User: What chemical problem does this site on the DUF3144 domain-containing protein from Gammaproteobacteria pose for a binder?

Target: MTDESTTTKKVEFSEVQDLAKRFIDLANEIKNEGRAPDAINGALMFASCIYATYSAAGNEGYLHDSGVAKVVEVYRRNLATLQKLKKAQSQTDTA

Starting minibinder: PSAAEIAEAAAEDAYFNGGYDRLEELLAMLEASGDDSPDIQAVKEMIRKMLQGYKDLLDKMNNQ

Co-folded model of the target and the binder:
Amino acid sequence: MTDESTTTKKVEFSEVQDLAKRFIDLANEIKNEGRAPDAINGALMFASCIYATYSAAGNEGYLHDSGVAKVVEVYRRNLATLQKLKKAQSQTDTA
Amino acid sequence: PSAAEIAEAAAEDAYFNGGYDRLEELLAMLEASGDDSPDIQAVKEMIRKMLQGYKDLLDKMNNQ
């Protein structure tokens, strides 16, 4: 058992960003093998559902409806933010 | 608690709950405050790294 699991549950934002880069690198490798982006996205979303349950479920092993709603809301906010950033980036890059 | 401790906690809460716009608001408030203390400077830099992380991830997609 690692000290992290017994002394703290705090996750640094920089570790999240580093892990996200690793997942994107893997997804891009799979895309470069010729796999369809829709399939890659579906797989990522399913994997995220499994890990959200694992990380948040506590002793019961599953999330109640309020826990599911909280996870979905964080995902929604992040997805909306990325659309805003993509729009701003596209407007800058085309100049 | 100090202003820096309050700002740091708010930034972390915003980041982990998908609050990019809130992070931008917090940074703007700290920049406008005129507080140049080292603790506040550290929080501003933390928020800048949080915000830049979103753009860094987008760049990985765009460079494929």
């Amino acid at each position: 058992m690692t000290d992290e699991s017994t002394t703290t549950k705090k996750v640094e934002f920089s570790e999240v960003q580093d892990l996200a880069k690793r997942f994107i690198d893997l997804a891009n490798e799979i895309k470069n093998e010729g796999r369809a982006p829709d399939a890659i996205n579906g797989a990522l979303m399913f994997a995220s559902c499994i890990y959200a349950t694992y990380s948040a479920a506590g002793n019961e092993g599953y999330l109640h409806d309020s826990g599911v709603a909280k996870v979905v809301e964080v995902y929604r906010r992040n997805l909306a933010t990325l659309q805003k950033l993509k729009k701003a980036q596209s407007q800058t890059d085309t100049a | 608690p100090s202003a820096a401790e309050i700002a740091e906690a708010a930034a972390e809460d915003a980041y982990f709950n998908g609050g990019y716009d809130r992070l931008e608001e917090l940074l703007a408030m700290l920049e406008a405050s005129g507080d140049d203390s080292p603790d506040i400077q550290a929080v501003k830099e933390m928020i800048r790294k949080m915000l830049q992380g979103y753009k860094d991830l987008l760049d990985k997609m765009n460079n494929q």

Reply: The binder must cover exposed hydrophobic side chains while accommodating the charged and polar groups among them. On this mostly helical site, target Phe13, Ile24 and Leu85 lie near Lys10, Asp25 and Lys86. The 64-residue binder meets them mainly with its third helix, helped by the first two. All structures and binding changes here are computed predictions, not measurements.

User: Summarise the binding consequence of Asn62Asp in the binder.

Reply: Enhanced binding is predicted. In helix 3, Asn62 hydrogen-bonds to target Lys86 and Gln89. Aspartate trades those bonds for a salt bridge with Lys86, and the charge pairing plausibly explains the gain in this setting. This becomes the working design.

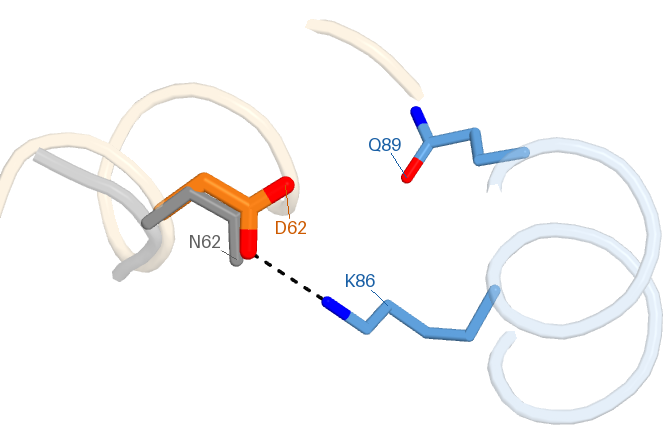
Asn62Asp beside target Lys86 and Gln89, with the old side chain gray, the new one orange and target residues blue. These views use one predicted model apiece and draw its polar contacts as dashes; the description keeps to bonds found in a majority of the models.

User: Lys60Arg: good idea or bad idea for binding?

Reply: Neither, really; predicted binding holds steady. Both residues at this helix 3 position lie against target Lys21 and Ile24 and form a salt bridge with Asp25, so either long, positive side chain seems to serve. Lys60 stays.

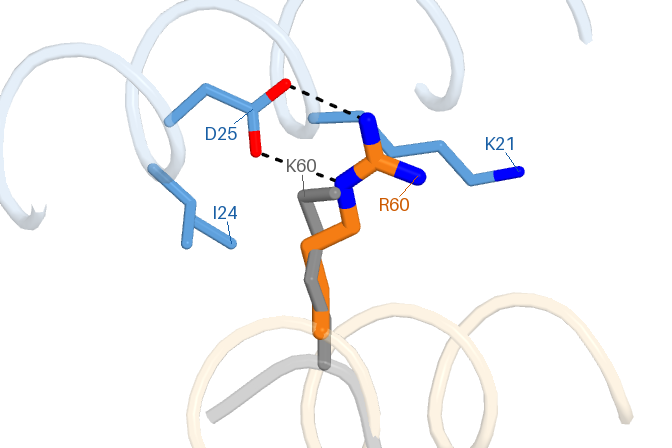
Lys60Arg with target Lys21, Ile24 and Asp25.

User: Does Met61Gln show enhanced affinity over the working design?

Reply: No, predicted affinity is greatly diminished. Met61 in helix 3 rests on target Ile24, whereas glutamine only grazes Ile24 and Asn28. It appears to give up hydrophobic contact without securing a polar partner, and the edit is set aside.

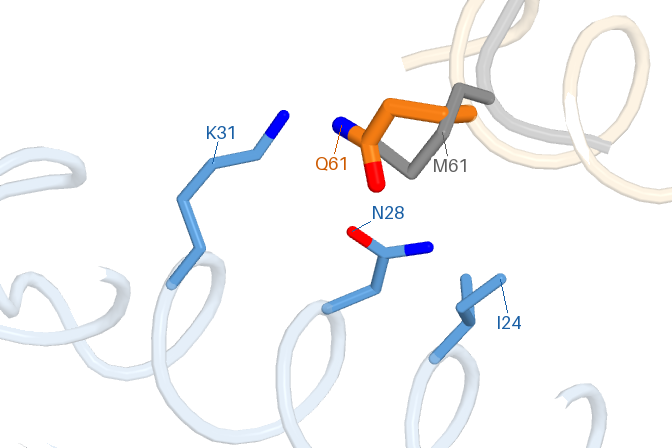
Met61Gln near target Ile24, Asn28 and Lys31.

User: Indicate whether Gly19Asp/Met61Gln raises, lowers or preserves binding.

Reply: It raises predicted binding. This time Gln61 replaces methionine's packing with a hydrogen bond to target Asn28. Loop residue 19, previously without a steady partner, just brushes target Arg77. Binder Tyr54 also gains packing on target Asn78, while binder Phe16 loses target Phe13.

Only Gly19Asp separates this trial from the previous one, so it makes the difference when Gln61 is present. Its faint contact hardly explains why, though it may shift how the binder sits. Both edits carry forward.

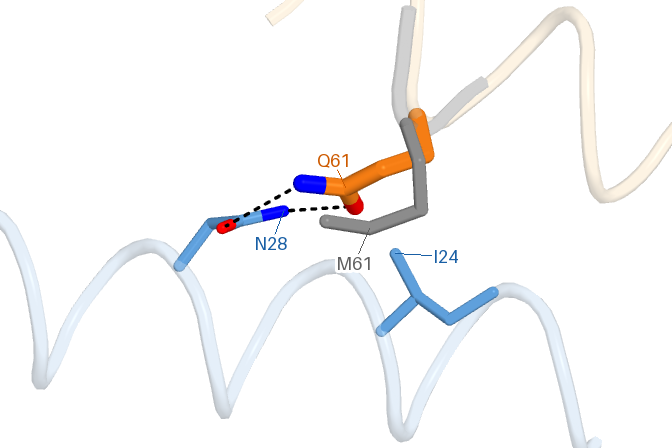
Met61Gln with target Ile24 and Asn28.

User: What is the binding consequence of Glu12Gln/Lys49Leu/Gly53Pro?

Reply: Sharply reduced binding is predicted. Before the edits, Glu12 in helix 1 pairs with target Lys10; in helix 3, Lys49 leans on target Phe13 and Gly53 skims target Gln17. The variant cannot be placed reliably, so its contacts are unknown. Proline may disrupt the helix, but its effect is not isolated. None is kept.

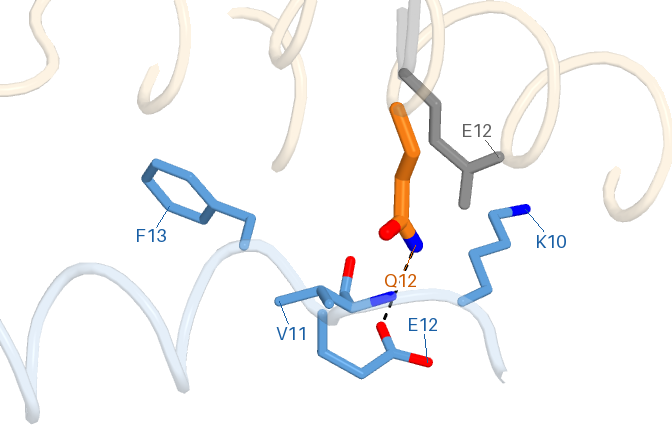
Glu12Gln near target Lys10, Val11, Glu12 and Phe13.

User: Is Met46Leu a good or bad idea?

Reply: Neither; modelled binding stays about level. Met46 in helix 3 sits against target Phe13, which leucine scarcely reaches. Other shifts may compensate: binder Asp19 gains a salt bridge to target Arg77, while target Gln17 gains packing from binder Leu57 and switches its backbone hydrogen bond from binder Met50 to Gly53. Met46 stays.

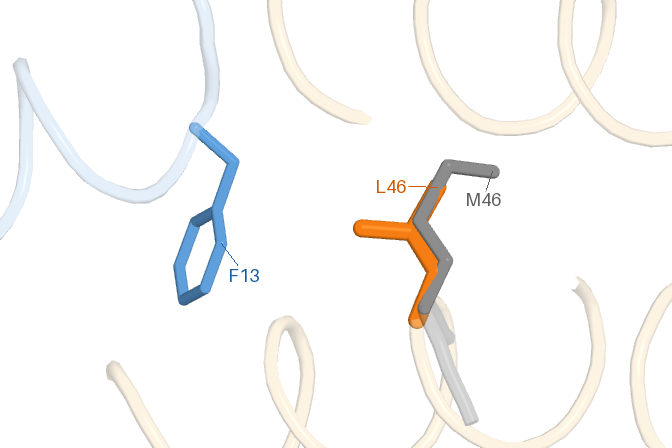
Met46Leu beside target Phe13.

User: Does Glu12Trp/Tyr20Leu/Gln61Phe enhance affinity?

Reply: No, expected affinity is much diminished. The edits remove Glu12's salt bridge to target Lys10, Gln61's hydrogen bond to target Asn28, and the helix 2 tyrosine ring covering target Thr81 and Leu85. No dependable arrangement emerges. Hydrophobic replacements probably suit those polar partners poorly, and the working design stands.

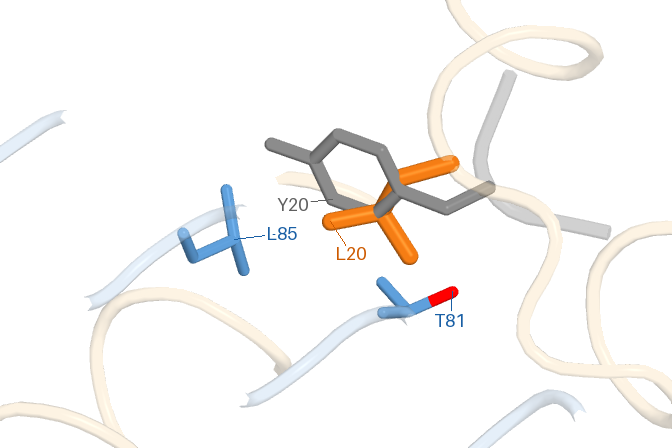
Tyr20Leu with target Thr81 and Leu85.

User: Does Tyr54Ser/Leu57Asp raise, lower or preserve binding?

Reply: It lowers predicted binding steeply. In helix 3, Tyr54 hydrogen-bonds to target Asn78 and lies against it and Thr81, while Leu57 nestles among target Ala20, Lys21 and Ile24. The new contacts are uncertain, but serine likely leaves a gap and aspartate would bring charge to a largely nonpolar patch. Both are dropped.

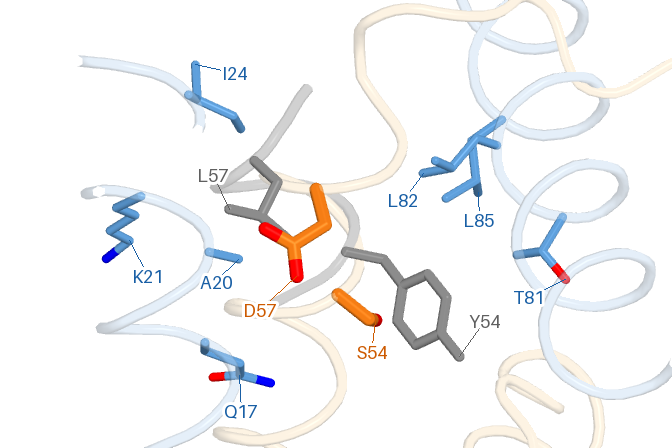
Tyr54Ser/Leu57Asp overlaid on the earlier design's pose, near target Ala20, Ile24, Thr81 and Leu85.

User: Summarise what Glu12Arg/Gln61Arg does to binding.

Reply: It greatly reduces computed binding. Binder residue 12 switches its salt bridge from target Lys10 to target Glu12. Arg61 loses the hydrogen bond to target Asn28 and approaches the target's positive Lys31. That loss and repulsion could outweigh the new pairing, though either edit may contribute. Neither is kept.

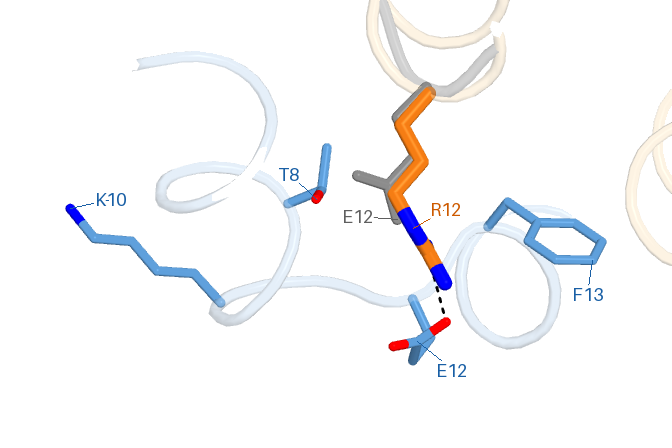
Glu12Arg near target Lys10, Glu12 and Phe13.

User: Glu8Leu/Phe16Met/Lys60Gln: good idea or bad?

Reply: Bad idea by the predictions; binding drops sharply. In helix 1, residue 8 has no stable contact either way, and Met16 keeps target Val11 but loses Val16. Gln60 retains its packing and hydrogen-bonds to target Asp25 and the Lys21 backbone, but gives up the salt bridge. The shifts around target Arg77 and Gln17 seen with Met46Leu recur. Losing the ring, the charge or both may be the cost, and the edits are discarded.

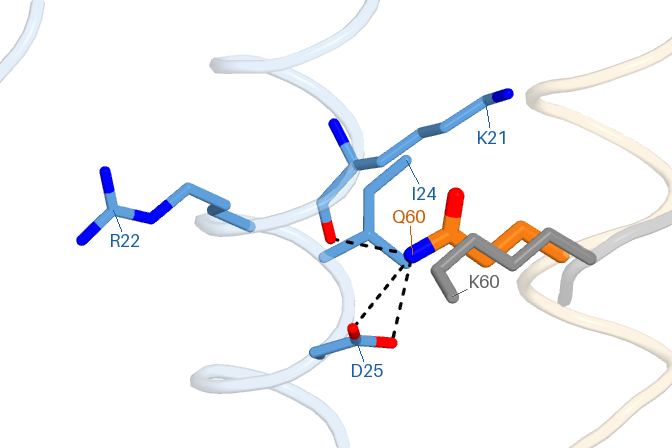
Lys60Gln with target Lys21, Arg22, Ile24 and Asp25.

User: Does Glu12Asp/Leu51Met/Asp62Asn show enhanced affinity over the working design?

Reply: Yes, predicted affinity is enhanced. The shorter Asp12 keeps the salt bridge to target Lys10, and binder Phe16 regains target Phe13. Residue 51 in helix 3 has no steady target contact before or after. Asn62 surrenders the salt bridge to target Lys86 and only grazes it and Gln89, so that bridge is evidently dispensable here. Helix 1 may sit better, but no single edit can take the credit. All three carry forward.

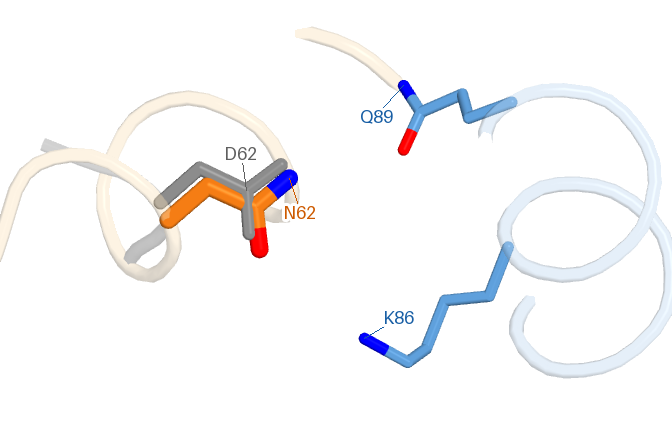
Asp62Asn beside target Lys86 and Gln89.

User: Indicate whether Met50Gln/Leu57Phe raises, lowers or preserves binding.

Reply: It lowers modelled binding severely. In helix 3, Met50 presses on target Phe13 and makes a backbone hydrogen bond to Gln17, while Leu57 fits against target Ala20, Lys21 and Ile24. The variant's placement is unresolved. Glutamine may be too polar for its spot, or phenylalanine too bulky, and neither is adopted.

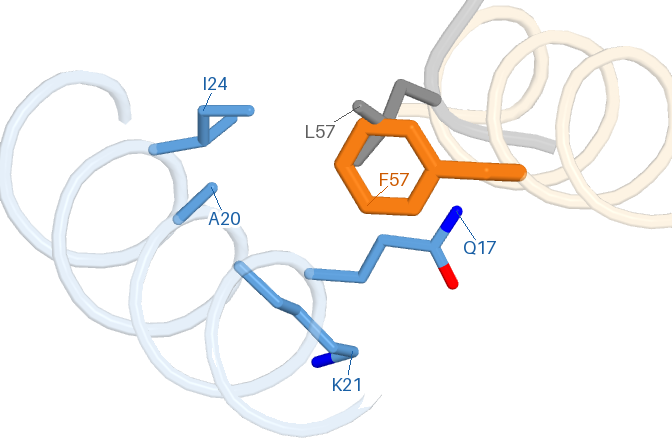
Leu57Phe among target Gln17, Ala20, Lys21 and Ile24.

User: What follows for binding from Asn17Gly/Tyr54Ile/Leu58Gln?

Reply: Much weaker binding is expected. Asn17 in helix 1 makes a backbone hydrogen bond to target Arg77. Tyr54 bonds to target Asn78 and, with its helix 3 neighbour Leu58, covers target Leu82 and Leu85. No trustworthy complex shows the replacements, but they probably thin that hydrophobic cover, and glycine may loosen its helix. The working design is unchanged.

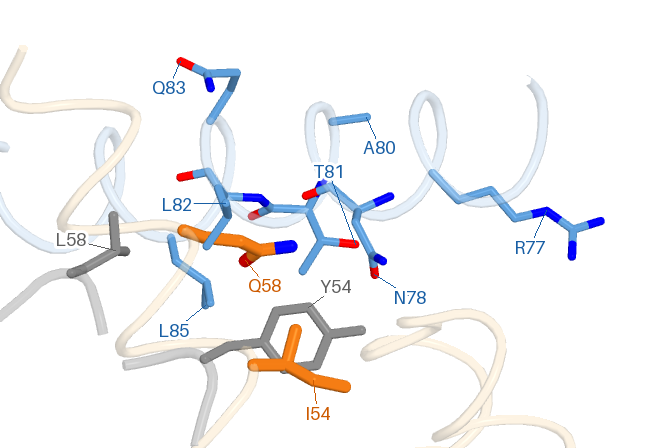
Tyr54Ile/Leu58Gln overlaid on the earlier design's pose, near target Asn78, Thr81, Leu82 and Leu85.

User: Is Tyr15Phe/Met46Gln/Met50Phe a good or bad idea?

Reply: A bad one, as predicted binding falls a long way. All three original residues touch target Phe13. Phe15 in helix 1 keeps that contact and adds target Val16, but Gln46 disengages, and Phe50 holds Phe13 without the backbone bond to target Gln17. The added contact apparently cannot offset the losses, so none is retained.

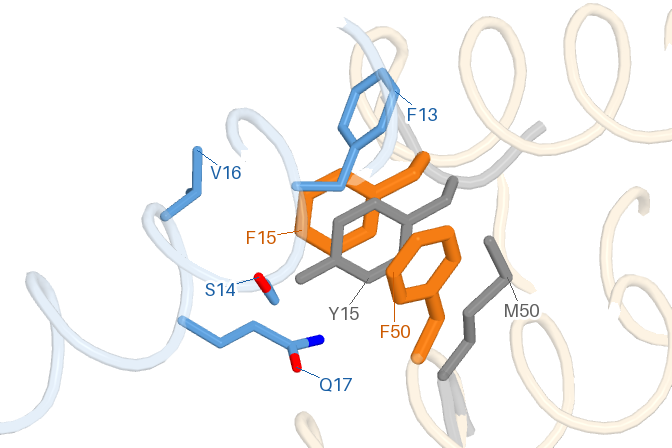
Tyr15Phe/Met50Phe around target Phe13, Val16 and Gln17.

User: Does Lys60Arg/Gln61Met enhance affinity?

Reply: No, computed affinity is diminished. Arg60 keeps lysine's packing and its bridge to target Asp25, but brings its charge near target Lys21. Met61 loses the hydrogen bond to target Asn28 and only skims it and Ile24. Since Lys60Arg is neutral in an earlier design, suspicion leans toward position 61, without proof. Both edits are left out.

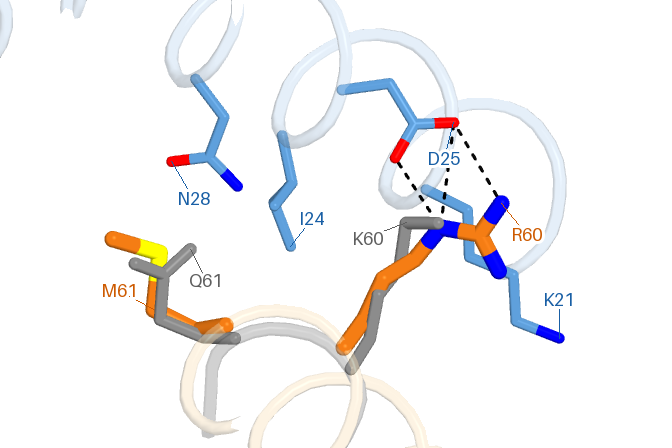
Lys60Arg/Gln61Met with target Lys21, Ile24, Asp25 and Asn28.

User: Does Gln61Arg alone raise, lower or preserve binding?

Reply: It lowers predicted binding greatly. The hydrogen bond to target Asn28 gives way to a glancing contact, and binder Lys55, Lys60 and Gln64 lose their packing on target Leu85, Lys21 and Asn28, respectively. A long, positive side chain here seems to unsettle this end of helix 3. Gln61 stays.

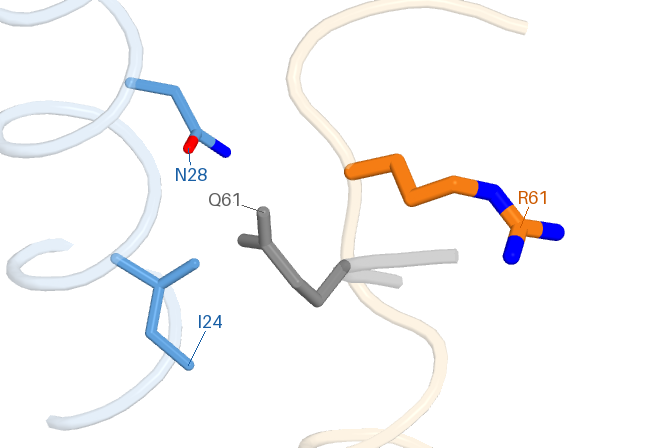
Gln61Arg beside target Ile24 and Asn28.

User: Summarise the binding consequence of Gly18His/Tyr20Ile/Lys49Ser.

Reply: Strongly reduced binding is predicted. Loop residue Gly18 lightly touches target Val74, Arg77, Asn78 and Thr81; Tyr20 covers target Thr81 and Leu85; Lys49 lies on target Phe13. Where the variant sits is unclear. Histidine might crowd the loop while the smaller replacements lose packing. None carries forward.

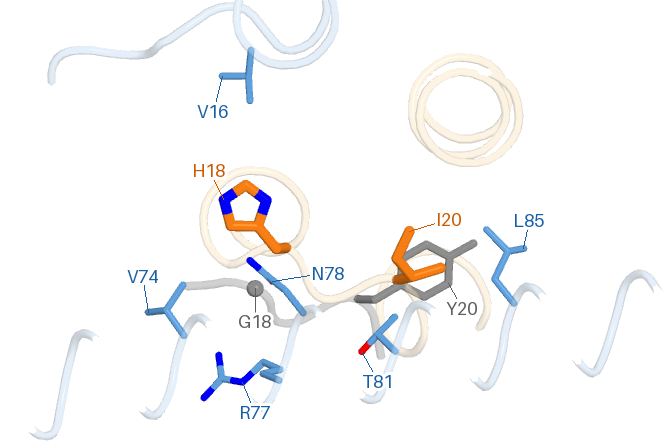
Gly18His/Tyr20Ile near target Val74, Arg77, Thr81 and Leu85.

User: Which design is best overall?

Reply: The one carrying Glu12Asp/Gly19Asp/Leu51Met/Met61Gln, with position 62 back to asparagine. It is predicted to bind far better than the start, and its interface is modelled with confidence.

Final sequence: PSAAEIAEAAADDAYFNGDYDRLEELLAMLEASGDDSPDIQAVKEMIRKMMQGYKDLLDKQNNQ

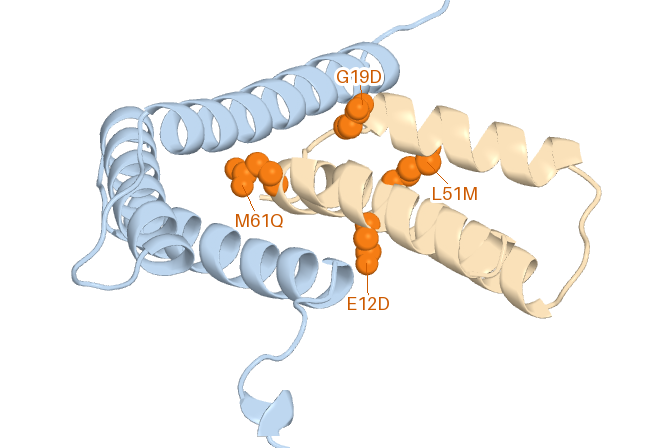
The final complex, with the target pale blue, the binder pale orange and side chains that differ from the start as orange spheres.

User: What does this target want from a binder?

Reply: The predictions favor hydrophobic cover on three patches. Binder Tyr15, Phe16, Met46, Met50 and the Lys49 chain surround target Phe13. Binder Leu57 fits by target Ala20 and Ile24. Binder Tyr20, Tyr54 and Leu58 cover the area around target Thr81, Leu82 and Leu85. Most of these positions change only in combined edits, so their individual importance is inferred.

Around those patches, the predictions favor matched polar partners: an acid at binder position 12 for target Lys10, a long positive residue at 60 for target Asp25, and glutamine at 61 for target Asn28, provided binder Asp19 accompanies it.

The clearest thing to avoid is arginine at binder position 61. The predictions also disfavor combinations that shrink the interface aromatics, make the hydrophobic contacts polar or put proline in helix 3.